User: A tyrosine flanked by a lysine and an aspartate marks the sheet where a helical minibinder sits on this target, a YCII-related domain-containing protein from Halobacteriales.

The target sequence is MSISSSPDPNRTTTYAVQFVLEVDDRAFADTLLDAVPDRDAARIDAEGYKTYVDETALGNPAVGASVPFYDLTAAEALYVSLQEVDGLEHCVESGTLAIREHAGVIEKGHEPPVVARTAYP

The starting binder is MSEEIIKKARKNKNYPRFEFFYYIERLKIIRKDLRKIIKEDDEEAFQKALKELEKIIEKLEKELNQ

Here is the predicted structure of the unmutated complex.
Amino acid sequence: MSISSSPDPNRTTTYAVQFVLEVDDRAFADTLLDAVPDRDAARIDAEGYKTYVDETALGNPAVGASVPFYDLTAAEALYVSLQEVDGLEHCVESGTLAIREHAGVIEKGHEPPVVARTAYP
Amino acid sequence: MSEEIIKKARKNKNYPRFEFFYYIERLKIIRKDLRKIIKEDDEEAFQKALKELEKIIEKLEKELNQ
């Protein structure tokens, strides 16, 4: 039971699972997108939800997403599930997967912390 | 109620951080692709990479001017 009387200034904090990955074929790009929950899923800040599908100069798909959760545990669950997508290490040519904390107010000289990060090669 | 204040609050919440992350990661991919494009002398891919780079520069300049 909490006895604190102080308001919590971080109630709007989000934890965004973010990635940009160059992959070697469209079937794997679709697999990654299928692993990302819908914008309307529970605990997601729909206004910050974004996906990108593009093509690199070499003709490879480039898939990006930002999935902001109000709850760190939910962000960590998606982050782990994306790392466990079958064929990831084989099919990803390059890119980054991360969790970024976004506290709603950004002061000069302080960057929001990167909670987790994985780079492909 | 001021729509501009609400718009700024939403923009500050999420918008600048993902756009920079996205474009930086795309720049890393372009850098990797250019090394291969140059080694293989692929002029068509080179022109595509330049167009992609120009788009990213334009997007980043817009972010700076907001």

How do they meet?

Advisor: The binder's second helix lies across the target's strands, near target Val20 and Tyr52, while its third helix approaches target Asp54 and Ala57. All structures and effects here come from computation, not experiment. Each round is compared with the baseline, the best design so far.

User: The first round makes Lys13Asp + Asn14Phe in a binder loop. Lys13 forms a salt bridge with target Asp45, and Asn14 grazes target His102. What happens?

Advisor: The pair scores level with the baseline and is set aside. Asp13 only brushes target Val105 and Phe14 finds no lasting partner, so the salt bridge seems dispensable.

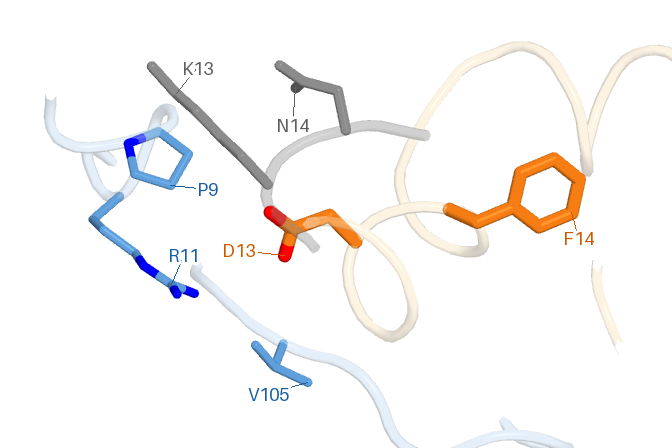
Lys13Asp + Asn14Phe near target Pro9, Arg11 and Val105, with the old binder overlaid on the new pose, old side chains gray, new ones orange and target residues blue. These views use one predicted model apiece and draw its polar contacts as dashes; some don't hold up in repeat predictions, and the text doesn't count them.

User: What about Glu19Ser + Asp33Asn, on the second helix? Glu19 bonds with target Lys50 and Tyr52, while Asp33 rests on target Leu58, close to target Glu22.

Advisor: The calculation favors this, and it becomes the baseline. Ser19 has no steady contact, but Asn33 keeps Leu58 and hydrogen-bonds to Glu22. Replacing a repelling carboxylate with an amide plausibly helps, though neither replacement is tested alone.

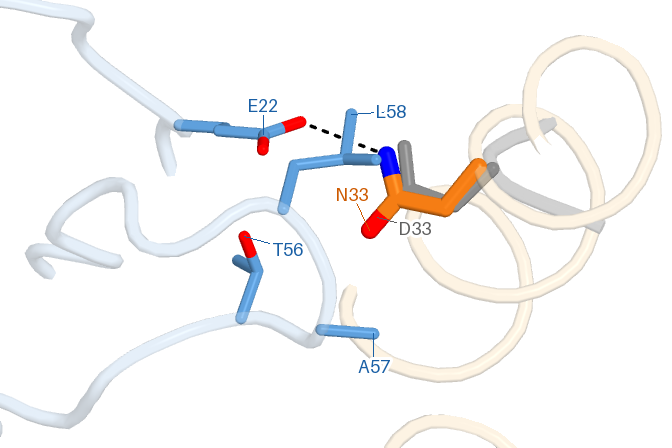
Asp33Asn beside target Glu22, Thr56, Ala57 and Leu58.

User: Next is Arg26Tyr + Glu52Lys. Arg26 pairs with target Asp54 and touches Ala62; Glu52, on the third helix, sits near that same acid and contacts target Thr56 and Ala57.

Advisor: There is no real change, so the baseline stays. In a shifted pose, Lys52 takes over the salt bridge to Asp54, while Tyr26 lies against Asp54 and Ala62. Gain and loss may cancel.

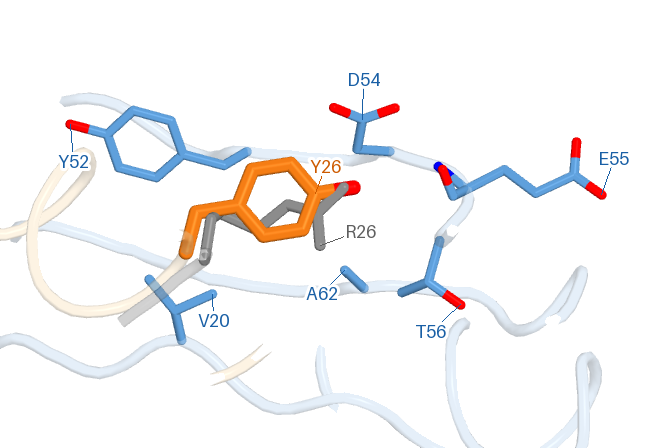
Arg26Tyr among target Tyr52, Asp54, Glu55 and Ala62.

User: And Lys13Pro + Phe21Ile? Lys13 now skims the target from His102 to Ile106, and Phe21 lies on target Gln18, Phe19 and Val20.

Advisor: This scores above the baseline and is carried forward. The binder shifts: Ile21 meets target Arg100 and Pro112, binder Phe18 gains a backbone hydrogen bond to target Gln18, and binder Arg26 leaves Asp54. Pro13 has no stable partner. The smaller, branched isoleucine may allow a better seating, but proline could also contribute by stiffening the loop.

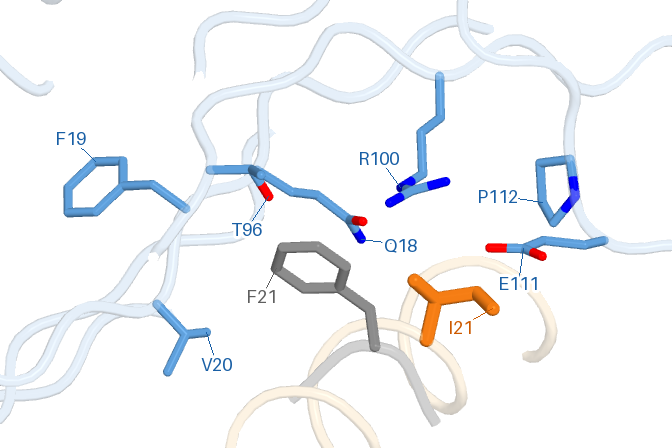
Phe21Ile with target Gln18, Val20, Arg100 and Pro112.

User: How does Glu25Phe + Arg26Asn fare? Both old side chains lean on target Val20, and Arg26 also on target Tyr52.

Advisor: It is strongly disfavored and dropped. No reliable pose emerges, so contacts cannot explain the result.

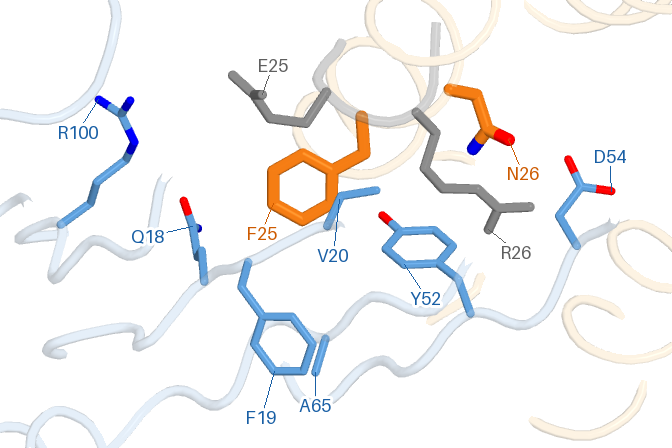
Glu25Phe + Arg26Asn with target Val20, Tyr52 and Asp54.

User: Pro16Asp + Leu53Ala changes a loop residue and a third-helix residue, neither in steady contact with the target. Does it matter?

Advisor: It scores about the same and is not kept. The new residues also stay clear of the target, although the pose moves and binder Phe18 slides toward target Val20 and Tyr52.

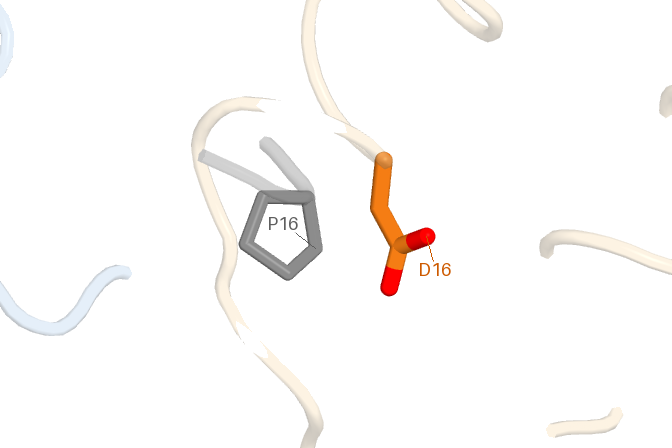
Pro16Asp, with no target residue near enough to draw.

User: Then comes Arg17Asp + Glu52Asn. Arg17 hydrogen-bonds to the backbone of target Glu107 and lies on Pro112; Glu52 touches target Thr56 and bonds to the Ala57 backbone.

Advisor: The result falls far below the baseline, which stands. Asp17 retains only Pro112, and Asn52 bonds to the backbone of target Glu55 instead. Aspartate lacks arginine's reach and hydrogen-bond donors, a likely cost, though Asn52 may share responsibility.

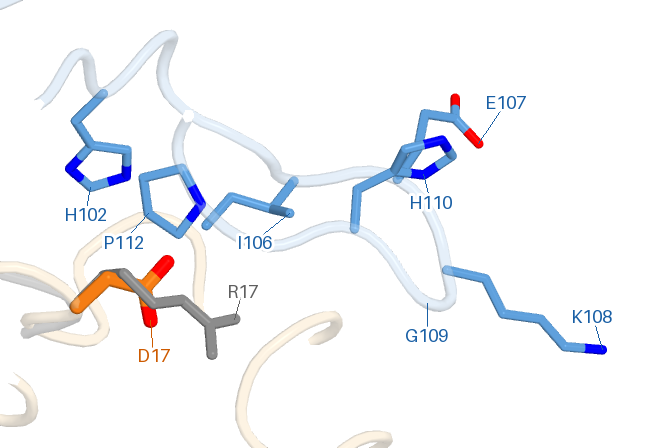
Arg17Asp near target His102, Glu107 and Pro112.

User: What of Glu25Pro + Arg26His, at the positions covering target Val20 and Tyr52?

Advisor: The calculation disfavors it heavily, so it is discarded. Pro25 still touches Val20 and His26 hydrogen-bonds to Tyr52, but the pose shifts and binder Phe18 loses target Tyr15 and Ala16. A mid-helix proline probably distorts the main binding helix.

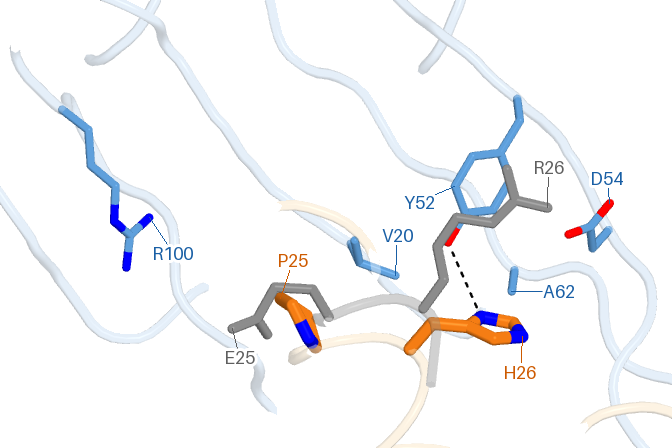
Glu25Pro + Arg26His beside target Val20 and Tyr52.

User: Arg17Tyr + Arg26Leu replaces the arginine at target Glu107 and Pro112 and the one at target Val20 and Tyr52. What follows?

Advisor: It scores far lower, and both arginines stay. Tyr17 rests on target His102 and Pro112 without the backbone bond, while Leu26 trades Val20 and Tyr52 for target Asp54. A nonpolar side chain is a poor partner for that acid, which may explain part of the drop.

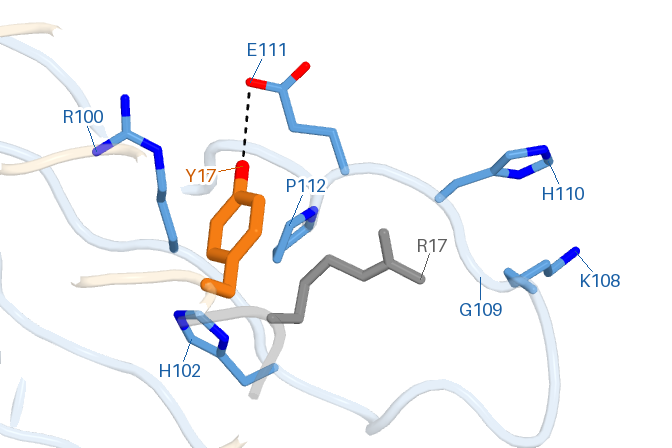
Arg17Tyr near target His102, Glu111 and Pro112.

User: Consider Lys8Arg + Tyr22Asn. Lys8, on the first helix, just reaches target Asn10. Tyr22 spreads over target Val20, Lys50, Tyr52 and Gly64 through Ser66.

Advisor: This is sharply disfavored and not adopted. The pose moves, Arg8 holds no contact, and Asn22 merely skims the sheet. Losing the broad aromatic ring is the likelier cause, since a small amide cannot cover that surface.

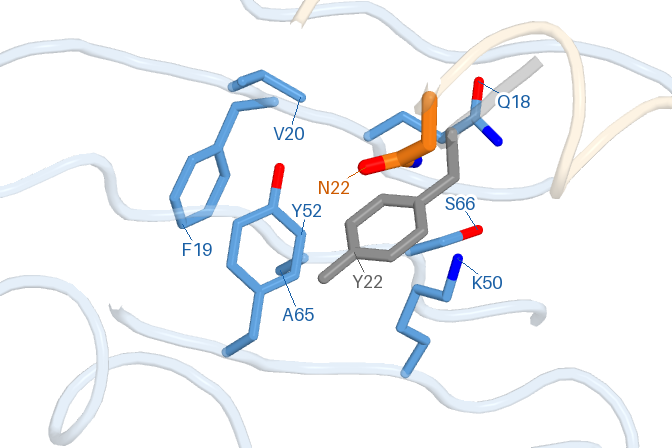
Tyr22Asn over target Val20, Lys50, Tyr52 and Ala65.

User: And Pro13Leu + Ala45Val? Pro13 has no regular partner, while Ala45, on the third helix, sits against target Ala57.

Advisor: That scores far below the baseline and is left behind. The prediction settles on no trustworthy pose, so crowding by valine at Ala57 is only a guess.

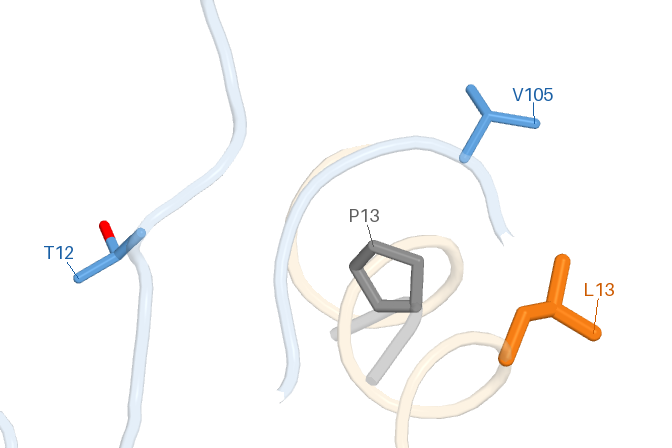
Pro13Leu near target Thr12 and Val105.

User: What about Arg17Met + Phe18Leu? Arg17 holds target Glu107 and Pro112. Phe18 nestles among target Thr14 to Ala16, Arg100 to His102 and Pro112, with its backbone bonded to Gln18.

Advisor: The calculation has no preference, and the baseline remains. Leu18 keeps Ala16, His102 and the backbone bond, while Met17 spreads across target His102, Ile106 and Pro112. Methionine's long nonpolar chain may make up for the lost ring.

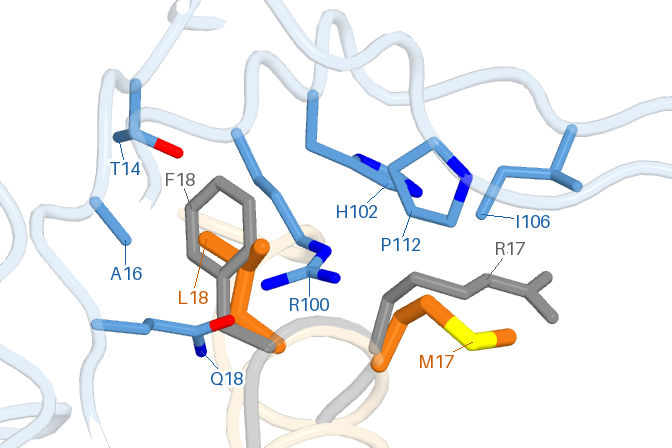
Arg17Met + Phe18Leu with target Ala16, His102, Ile106 and Pro112.

User: Now Asn33Glu + Lys48Glu. Asn33 contacts target Glu22 and Leu58; Lys48, on the third helix, pairs with target Glu55 and touches Thr56 and Ala57.

Advisor: It scores below the baseline and is not retained. In a different pose, Glu33 hydrogen-bonds along target Thr56 to Leu58 but sits near Glu22, and Glu48 keeps only Ala57. Extra negative charge probably suits this acidic edge poorly.

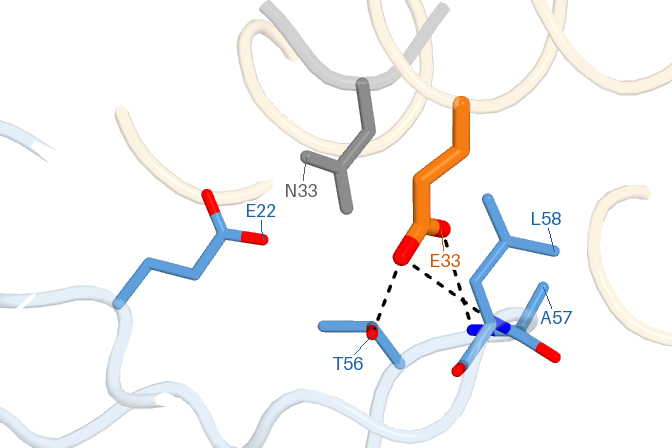
Asn33Glu beside target Glu22, Thr56, Ala57 and Leu58.

User: How about Pro13Glu + Lys32Arg? Pro13 is free of steady contacts, and Lys32 leans on target Glu93.

Advisor: The two designs score alike, so nothing is carried forward. Glu13 bonds through its backbone to target His102, and Arg32 adds a salt bridge to target Glu22. The contacts do not explain why these additions bring no gain.

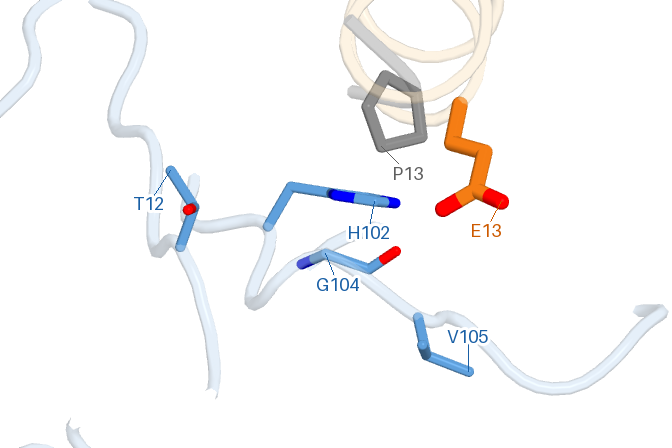
Pro13Glu near target Thr12, His102 and Val105.

User: Arg17Gln + Ser19Gly alters the arginine at target Glu107 and Pro112 and a serine that grazes target Lys50. How does it compare?

Advisor: The calculation disfavors it, leaving the baseline in place. Gln17 loses steady contact, Gly19 brushes target Tyr52, and binder Phe18 drifts away from target Ala16 as the pose shifts. Lost anchoring and glycine's flexibility could both loosen the helix's start.

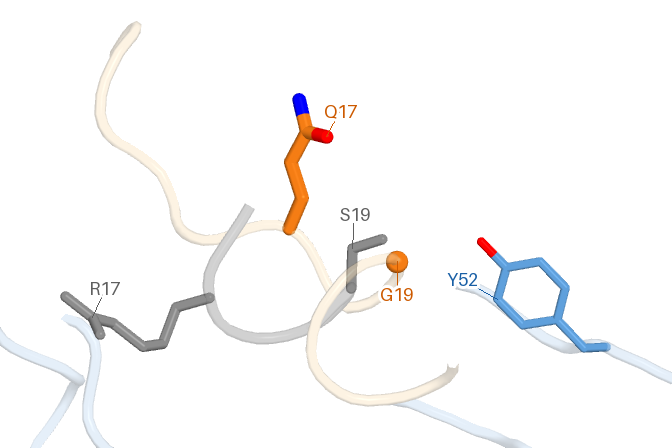
Arg17Gln + Ser19Gly near target Tyr52, with the old binder overlaid on the new pose.

User: What does Arg17Lys + Tyr22Lys do, given Arg17's contacts with target Glu107 and Pro112 and Tyr22's with the sheet around target Tyr52?

Advisor: It lands far below the baseline and is dropped, with no dependable pose. That fits a need for the ring at binder position 22, although Arg17 changes too.

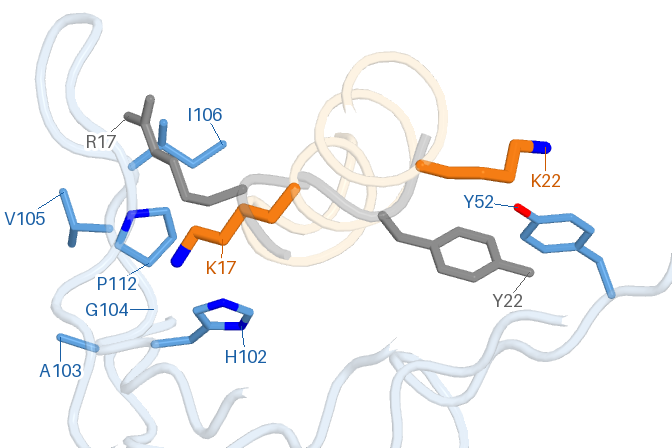
Arg17Lys + Tyr22Lys with target Tyr52, His102, Ile106 and Pro112.

User: Take Asn14Asp + Ser19Lys. Asn14 now hydrogen-bonds to target Thr14 and His102, and Ser19 hardly reaches target Lys50.

Advisor: This scores lower, so neither is kept. Asp14 only skirts target Ile106 to Lys108, and Lys19 grazes target Glu47. Losing the amide's hydrogen bonds may matter in this pose, as may placing lysine near Lys50.

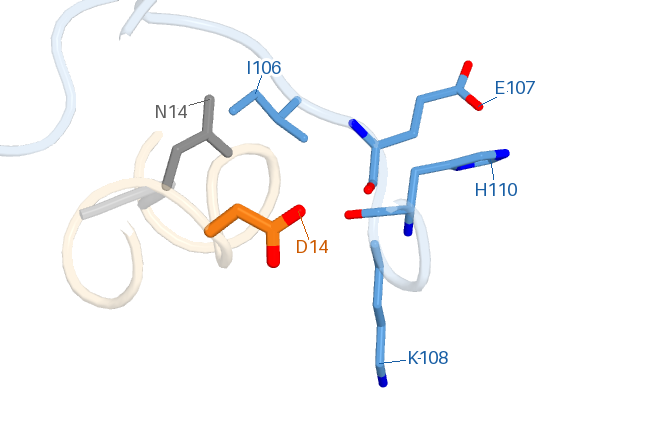
Asn14Asp near target Ile106, Glu107 and Lys108, with the old binder overlaid on the new pose.

User: And Phe18Tyr + Glu52Asp? Phe18 occupies the patch around target Ala16, Arg100 and His102, while Glu52 contacts target Thr56 and Ala57.

Advisor: This pair is favored and becomes the baseline. Tyr18 holds that patch, adds target Pro68 and hydrogen-bonds to target Thr14. Asp52 gives up the old contacts and lies near the like-charged target Asp54, so tyrosine's hydroxyl is the more plausible source of the gain.

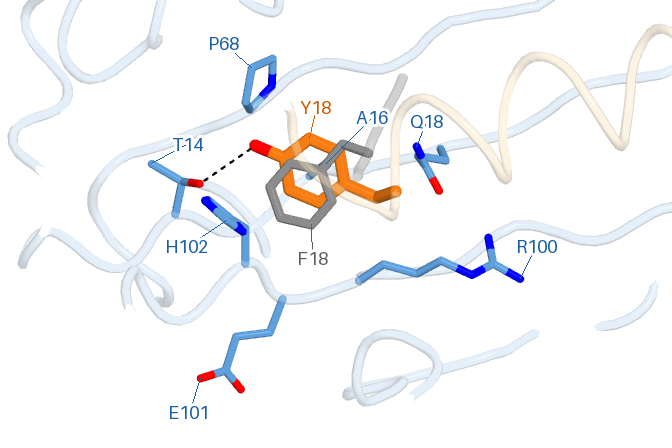
Phe18Tyr among target Thr14, Ala16, Pro68, Arg100 and His102.

User: What about Arg17Asp + Tyr18Phe? Arg17 now rests on target Pro112, and Tyr18 has that bond to target Thr14.

Advisor: It scores below the baseline, which holds. The pose shifts, Asp17 moves to target His102 and Ile106, and Phe18 keeps much of the packing but loses the Thr14 bond. Either change could be responsible.

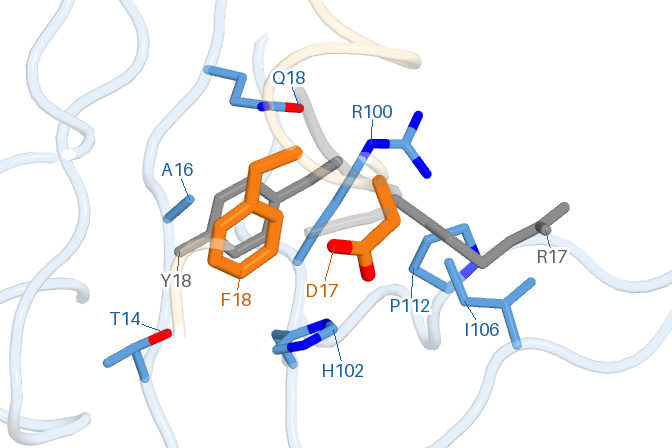
Arg17Asp + Tyr18Phe with target Thr14, His102, Ile106 and Pro112.

User: Which design is best overall?

Advisor: The one carrying Lys13Pro + Phe18Tyr + Glu19Ser + Phe21Ile + Asp33Asn + Glu52Asp. It scores far above the start and has a confidently predicted interface, though real binding is unknown.

Its sequence is MSEEIIKKARKNPNYPRYSFIYYIERLKIIRKNLRKIIKEDDEEAFQKALKDLEKIIEKLEKELNQ

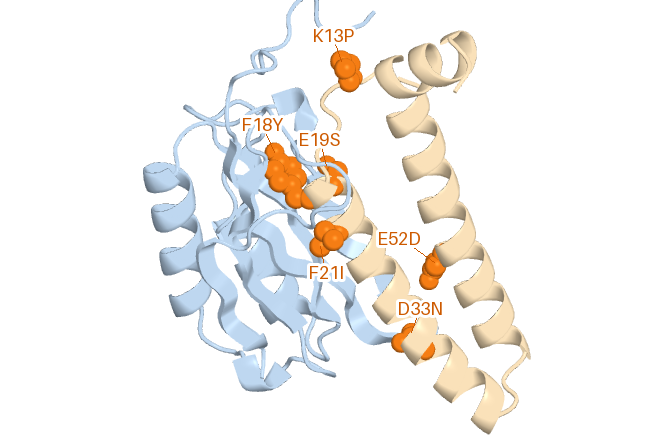
The whole final complex, with the target pale blue, the binder pale orange and side chains that differ from the start as orange spheres.

User: What does this target want from a binder?

Advisor: The predictions favor a helix with two aromatic anchors: binder Tyr18 between target Ala16, Arg100 and His102, its hydroxyl reaching Thr14, and binder Tyr22 over target Val20, Lys50 and Ala65. Binder Ile21 and Ile29 add branched nonpolar packing, on target Pro112 and Val20 respectively.

Long side chains appear to suit binder position 17, where arginine or methionine reaches target Pro112, and position 26, where arginine covers target Val20 and Tyr52. Near the target's acidic Glu22 and Glu55, the favored design has a neutral amide at binder position 33 and lysine at 48.

The calculations argue against losing the ring at binder position 22, aspartate at 17, proline within the binding helix, and acids at 33 and 48 together. Extra salt bridges do not reliably help. Because every replacement comes paired with another, these preferences remain inferences.